How does a small protein grip a greasy patch that is fringed with charge? That is the problem posed by this target, a four-helix bundle protein from Planctomycetota. Its helices present alanine, leucine, isoleucine and phenylalanine beside lysine, arginine and aspartate, so a binder has to cover the nonpolar surface while leaving the charged groups with water or a partner.

The target sequence, which may be one domain of the protein: MSDRIYSHRDLIVYQKSFAAGKRIFELSKSFPREEMFSLTDQVRRSSRSVSANIAEAWRKRRYEKHFCSTLNIAEAEAAETQVWLEYAAAHGYLNQKTAEDANGFYDEILKMIVSMIASPEKWCVQWRDKGTGRQGVKESRTEYISDDAPEIDQSELHSLSHPLPDSLSPCLPDSLSEEPEDPNA

The starting design, a 66-residue minibinder: SKYVDDESKDTSGQSFFIGGLRDALKKKTVDQFSDAEIAEMREDFRVYFGVPISADEMKEILRKLQ

Every structure here is computed, and every effect comes from a model's rating of the predicted interface, with nothing measured. A script picks the edits and makes each candidate from the current lead, the best design so far. Edited positions always belong to the binder.

Q: What does V47I, in helix 2, do to the starting design?

A: Predicted affinity is essentially unchanged. Valine rests against target Q15 and K16, with a backbone hydrogen bond to K16, and isoleucine keeps all of this in a shifted pose. The extra carbon seems to add little, and V47 stays.

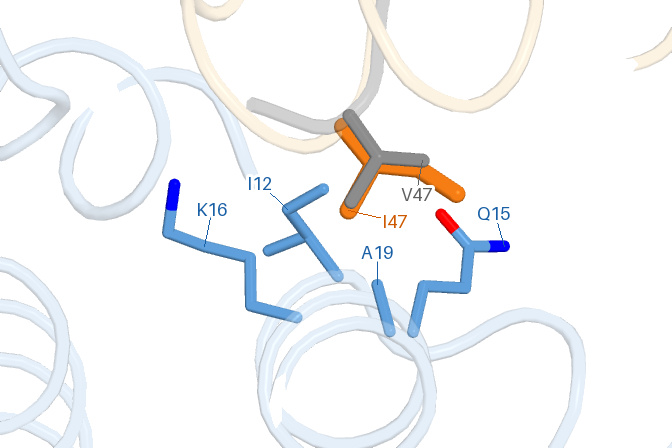
V47I beside target Q15, K16 and A19, with the old side chain gray, the new one orange and target residues blue. Dashes in these pictures mark polar contacts in a single prediction; the text goes by what most predictions agree on, which may be fewer bonds.

Q: How does F16Y/D44N/F49E, spanning helices 1 and 2, fare?

A: Predicted affinity decreases sharply, and the model cannot place the binder reliably. In the current lead, F16 sits among target A20, R23, I24, L27, D101, A102 and F105, a largely nonpolar pocket. Binder D44 forms a salt bridge with target K22, while F49 touches target L164 and L168. A hydroxyl in the pocket, a lost charge pair or a carboxylate beside leucines could each be costly.

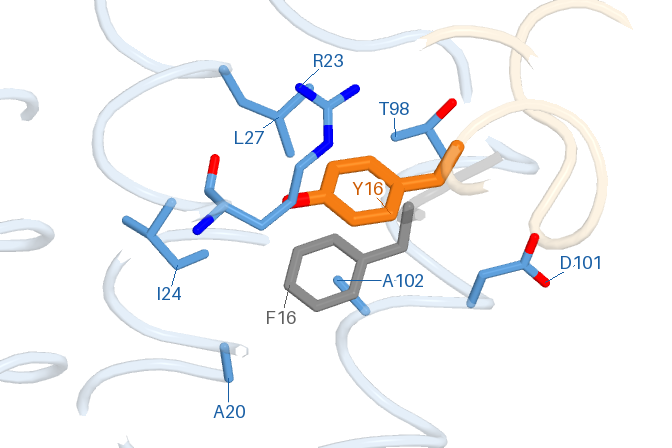
F16Y overlaid on the earlier pose, near target A20, R23, I24 and L27.

Q: What about F16D alone?

A: This decreases predicted affinity and leaves the pose uncertain. Aspartate is too short to cover target I24, L27 and F105 as the ring does, and it would bring a negative charge close to target D101. The pocket appears to prefer a large nonpolar occupant.

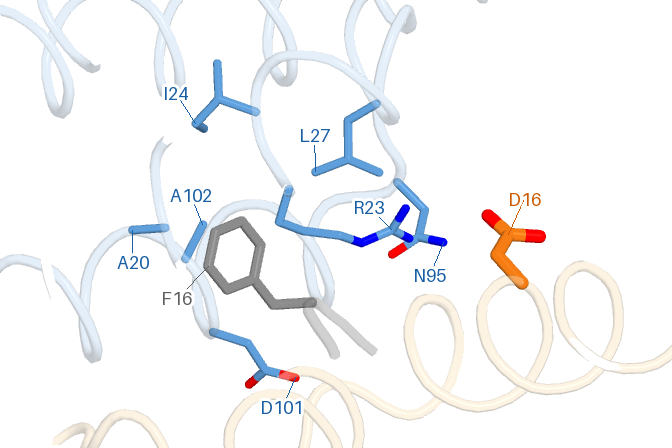
F16D overlaid on the earlier pose, near target I24, L27 and D101.

Q: Where does F16L/D44Y/F49L take the design?

A: To a large decrease in predicted affinity, with no dependable pose. Leucine keeps positions 16 and 49 hydrophobic but lacks the broad face of a ring, and tyrosine cannot replace the salt bridge to target K22. Their shares of the loss cannot be separated.

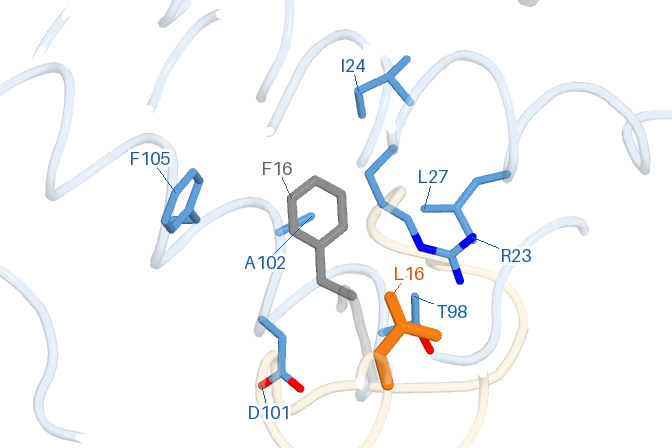
F16L overlaid on the earlier pose, near target I24, L27 and F105.

Q: What happens with S15Y/V47G/K64H, one edit in each helix?

A: Predicted affinity decreases steeply, and the binder's placement becomes unclear. In the current lead, S15 only grazes target K97 and D101, while K64 hydrogen-bonds to the backbone of target L172. Glycine at 47 removes the side chain lying against target Q15 and K16 and may loosen helix 2, though it is only one suspect.

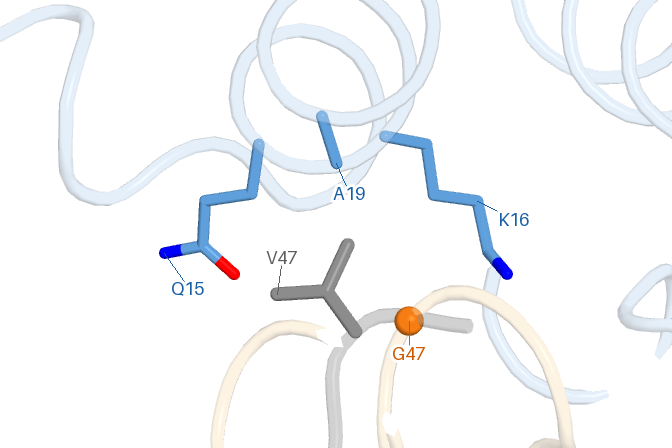
V47G overlaid on the earlier pose, beside target Q15, K16 and A19.

Q: How does Q14F/F16M/V47L, in helices 1 and 2, compare?

A: Predicted affinity decreases. The original residues meet target P165, the nonpolar pocket and the Q15/K16 surface, respectively. All the replacements are hydrophobic, which suggests that greasiness alone is insufficient, but the new pose is too uncertain to reveal what fits badly.

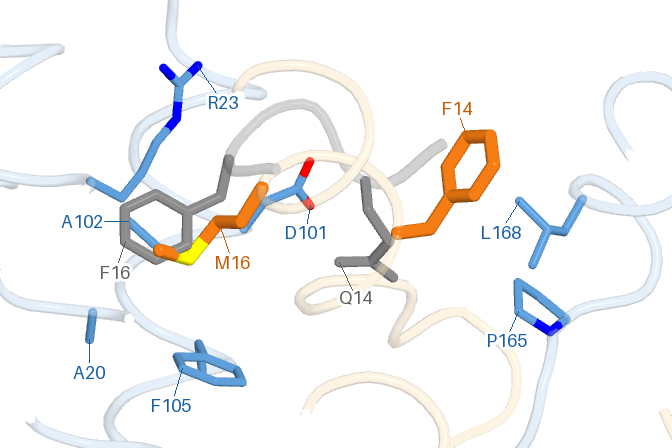
F16M and Q14F with target R23, F105, P165 and L168.

Q: What comes of E40Q/F45M/R46Y, all in helix 2?

A: A decrease in predicted affinity, again without a trustworthy pose. E40Q removes a charge paired with target K22, F45M replaces a ring against target L164, and R46Y replaces the hydrogen-bond partner of target Q15. Any of these could matter.

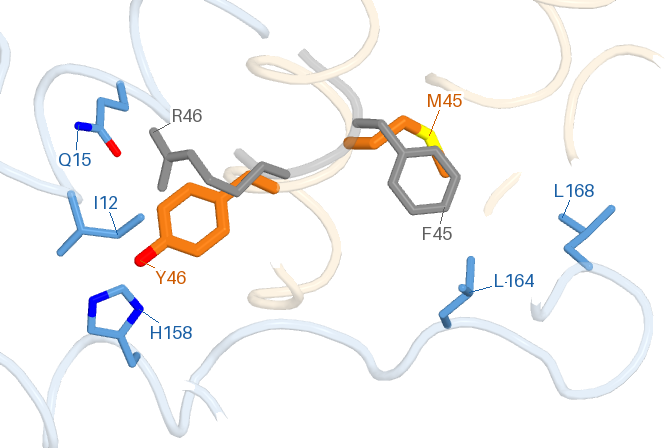
R46Y and F45M with target Q15, H158 and L164.

Q: What does F16W/G19S/I53V, in helix 1 and a loop, bring?

A: Predicted affinity increases greatly, and this candidate becomes the current lead. Tryptophan occupies the same pocket as phenylalanine, though without the backbone hydrogen bond to target R23. Serine hydrogen-bonds to R23, which glycine only brushes, and position 53 loses its faint contact with target P170.

The pose also shifts, bringing binder S12 against target G104 while parting binder I18 from target L168 and binder F49 from target L164. A larger ring and a new polar contact are plausible explanations, but no edit is tested alone.

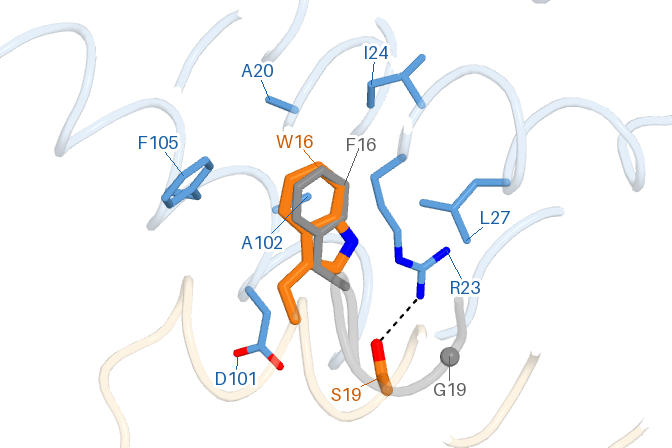
F16W and G19S with target R23, I24, L27 and F105.

Q: Does M58I, in helix 3, make a difference?

A: Predicted affinity holds about level. Neither side chain makes a lasting contact with the target, and the current lead keeps M58.

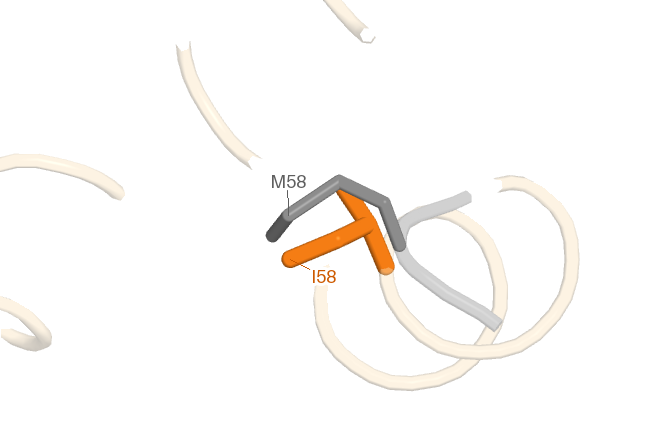
M58I, with no target residue near enough to draw.

Q: And S12V/D44S/G50P, in helix 1, helix 2 and a loop?

A: A large decrease in predicted affinity follows, and no reliable pose emerges. Binder S12 lies against target D101 and G104, where a branched valine may be crowded. D44S gives up a salt bridge to target K22, and proline restricts the loop where G50 skims target H158. The cause could be any combination of these.

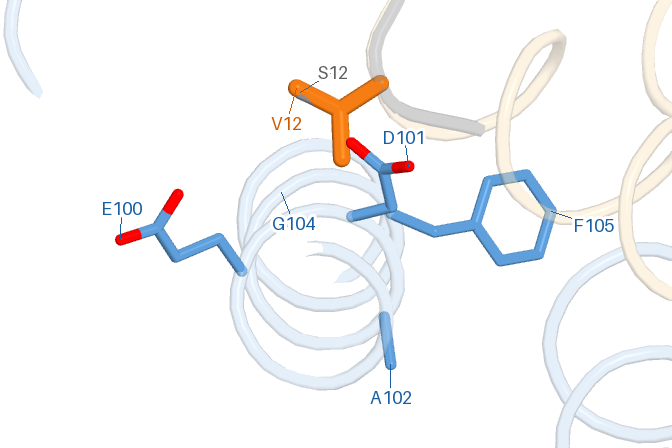
S12V overlaid on the earlier pose, near target D101, G104 and F105.

Q: What does D44N do by itself?

A: It decreases predicted affinity. Asparagine is close to aspartate in size but neutral, and the salt bridge gives way to glancing contact with target A19 and K22. In the shifted pose, binder T11 and G13 gain hydrogen bonds to target E108, apparently without making up the loss. This points to the charge at 44 being useful, consistent with the earlier candidates that remove it.

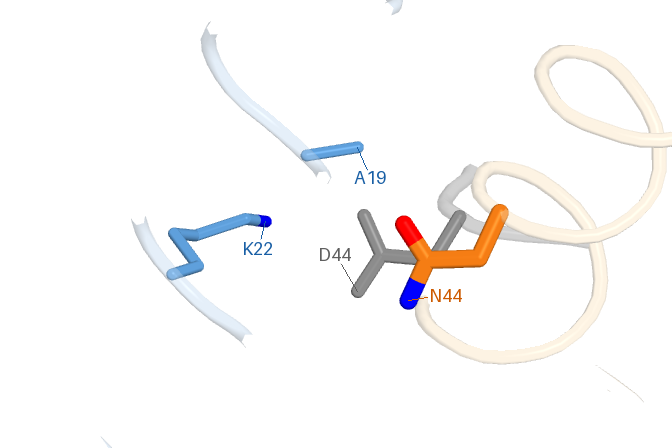
D44N beside target A19 and K22.

Q: How does helix 2 take E40D/V47L/Y48F?

A: Predicted affinity decreases markedly, and the pose moves. The shorter D40 no longer holds target K22. L47 retains contact with target Q15 and the backbone hydrogen bond to K16 but stops nestling against that lysine, while F48 still covers target A19 and F105. Even these conservative edits are costly together, perhaps because reach and shape matter here.

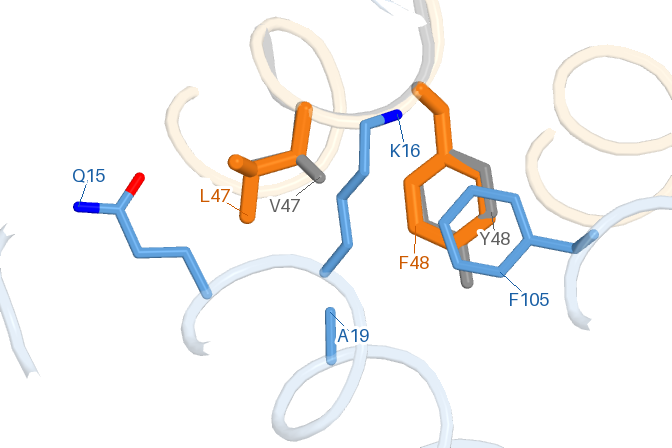
V47L and Y48F near target Q15, K16, A19 and F105, with the old binder overlaid on the new pose.

Q: What is the effect of D10L, in the loop before helix 1?

A: Predicted affinity increases, so L10 joins the current lead. Neither aspartate nor leucine touches the target consistently, and the contacts do not explain the gain.

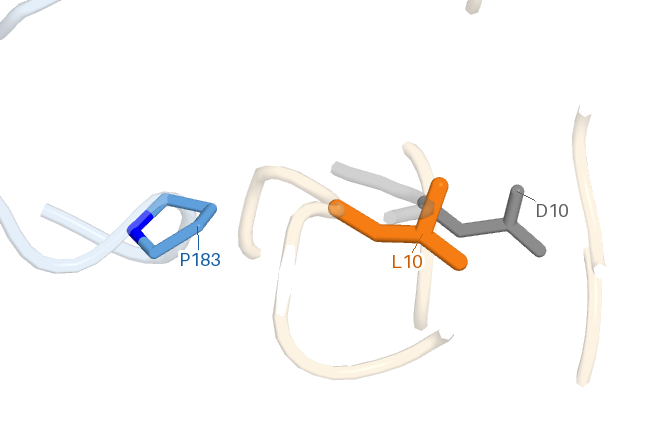
D10L with target P183.

Q: What if W16F/S19G/D31E restores two starting residues and alters a loop?

A: Predicted affinity stays about the same, and the current lead is kept. Phenylalanine remains in the pocket but loses target A20 and I24, glycine gives up the hydrogen bond to target R23, and position 31 stays off the interface. This cautions against crediting the earlier jump simply to W16 and S19: with L10, E31 and V53 present, the original pair does about as well.

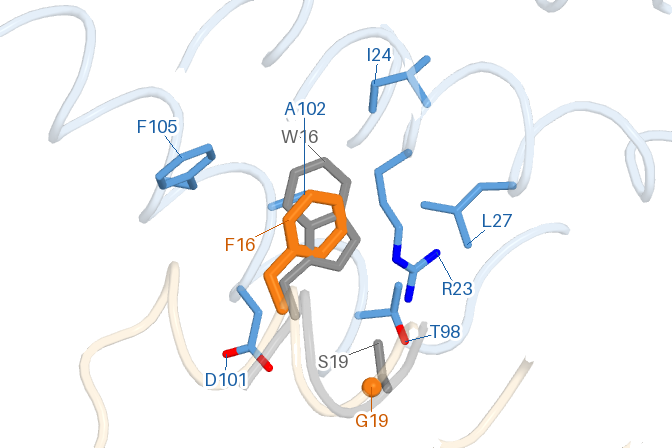
W16F and S19G with target R23, I24, L27 and F105.

Q: How does L10I/Q14Y/Y48V, in the loop and helices 1 and 2, turn out?

A: The result is a steep decrease in predicted affinity. I10 grazes target E108 and H162, and Y14 gains contact with target P165. V48 keeps target F105 and adds a backbone hydrogen bond to target K16, but no longer covers A19. Losing the ring may outweigh these and other contacts gained as the binder shifts, although that edit is not isolated.

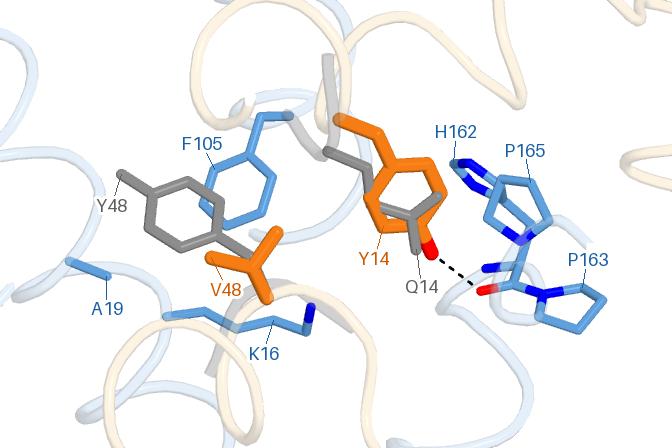
Y48V and Q14Y near target K16, A19, F105 and P165, with the old binder overlaid on the new pose.

Q: What about the consecutive loop edits K9D/L10Y/T11E?

A: Predicted affinity decreases greatly. The loop, previously almost clear of the target, now meets it in an altered pose: D9 against S167, Y10 against P165, S167 and L168, and E11 against H162. However, E11 also sits near the negative charge of target E108. That repulsion may contribute, as may the loss of L10.

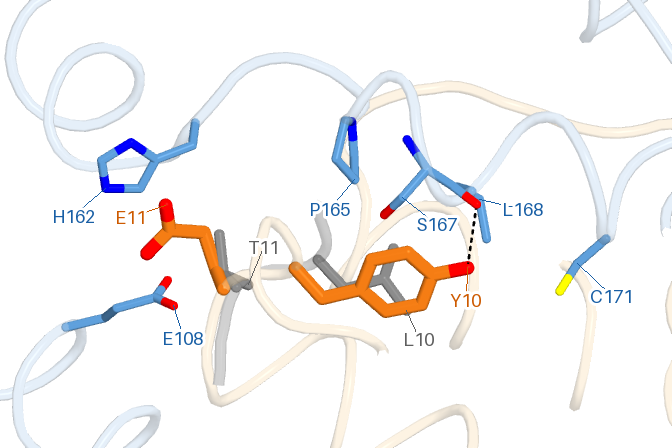
T11E and L10Y near target E108, H162, P165 and L168, with the old binder overlaid on the new pose.

Q: What follows from S8M/S15Y/R46V, in the loop and helices 1 and 2?

A: A sharp decrease in predicted affinity, along with a change of pose. Position 8 remains off the interface, and Y15 only brushes target K97, D101 and L176. Valine at 46 loses arginine's hydrogen bond to target Q15, a possible cost that new contacts with target L164 and L172 do not appear to repay.

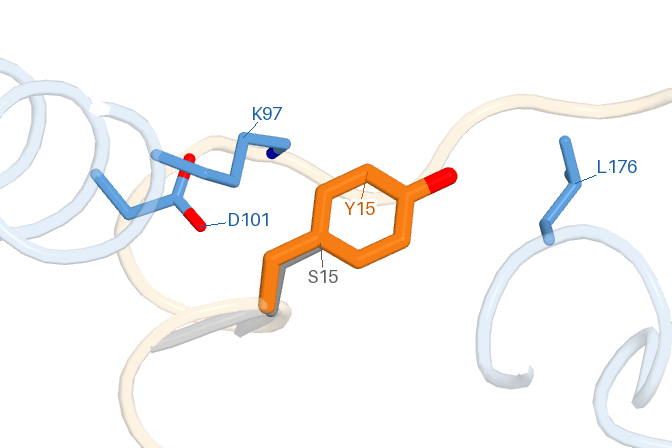
S15Y near target K97, D101 and L176, with the old binder overlaid on the new pose.

Q: How does the loop edit T11N fare?

A: Predicted affinity hardly moves, and T11 stays. Threonine lightly touches target E108 and S161, and asparagine just E108, so this neutral swap changes little at the interface.

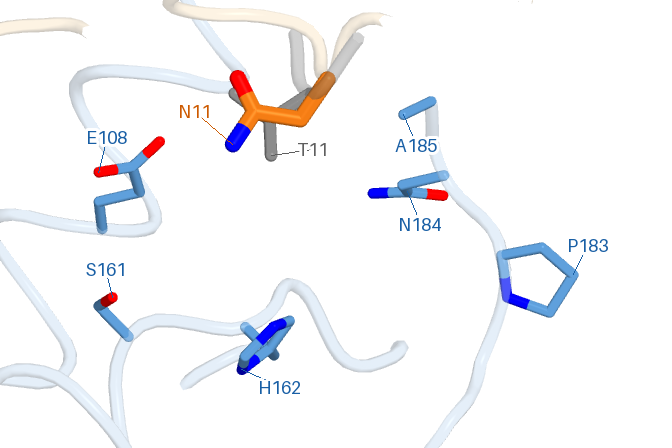
T11N with target E108, S161 and H162.

The best design overall carries D10L/F16W/G19S/I53V, with a confidently modelled interface and a large increase in predicted affinity over the start.

Its sequence: SKYVDDESKLTSGQSWFISGLRDALKKKTVDQFSDAEIAEMREDFRVYFGVPVSADEMKEILRKLQ

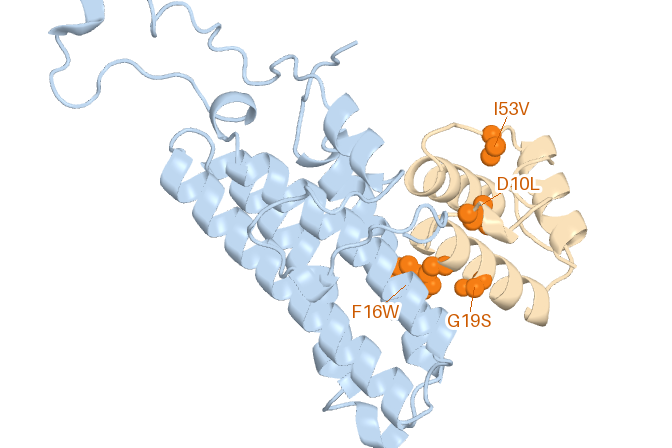
The final complex, with the target pale blue, the binder pale orange and side chains that differ from the start as orange spheres.

For this target, the predictions favor an aromatic anchor supported by well-placed polar groups. In helix 1, that means tryptophan or phenylalanine at 16, filling the pocket around target I24, L27 and F105. Nearby, the best design sets a small S12 against target D101 and G104, and engages target R23 through D23 and S19, though S19 appears replaceable.

In helix 2, the predictions favor a negative charge at 44 for target K22, and valine or isoleucine at 47 against target Q15 and K16. Combined edits suggest, less firmly, keeping glutamate's reach at 40, arginine at 46 for target Q15, and tyrosine at 48 over target A19 and F105. Leucine is preferred to aspartate at loop position 10, for reasons the contacts leave open. The changes to avoid are aspartate in the pocket, neutralizing D44 and, more tentatively, placing an acid beside target E108.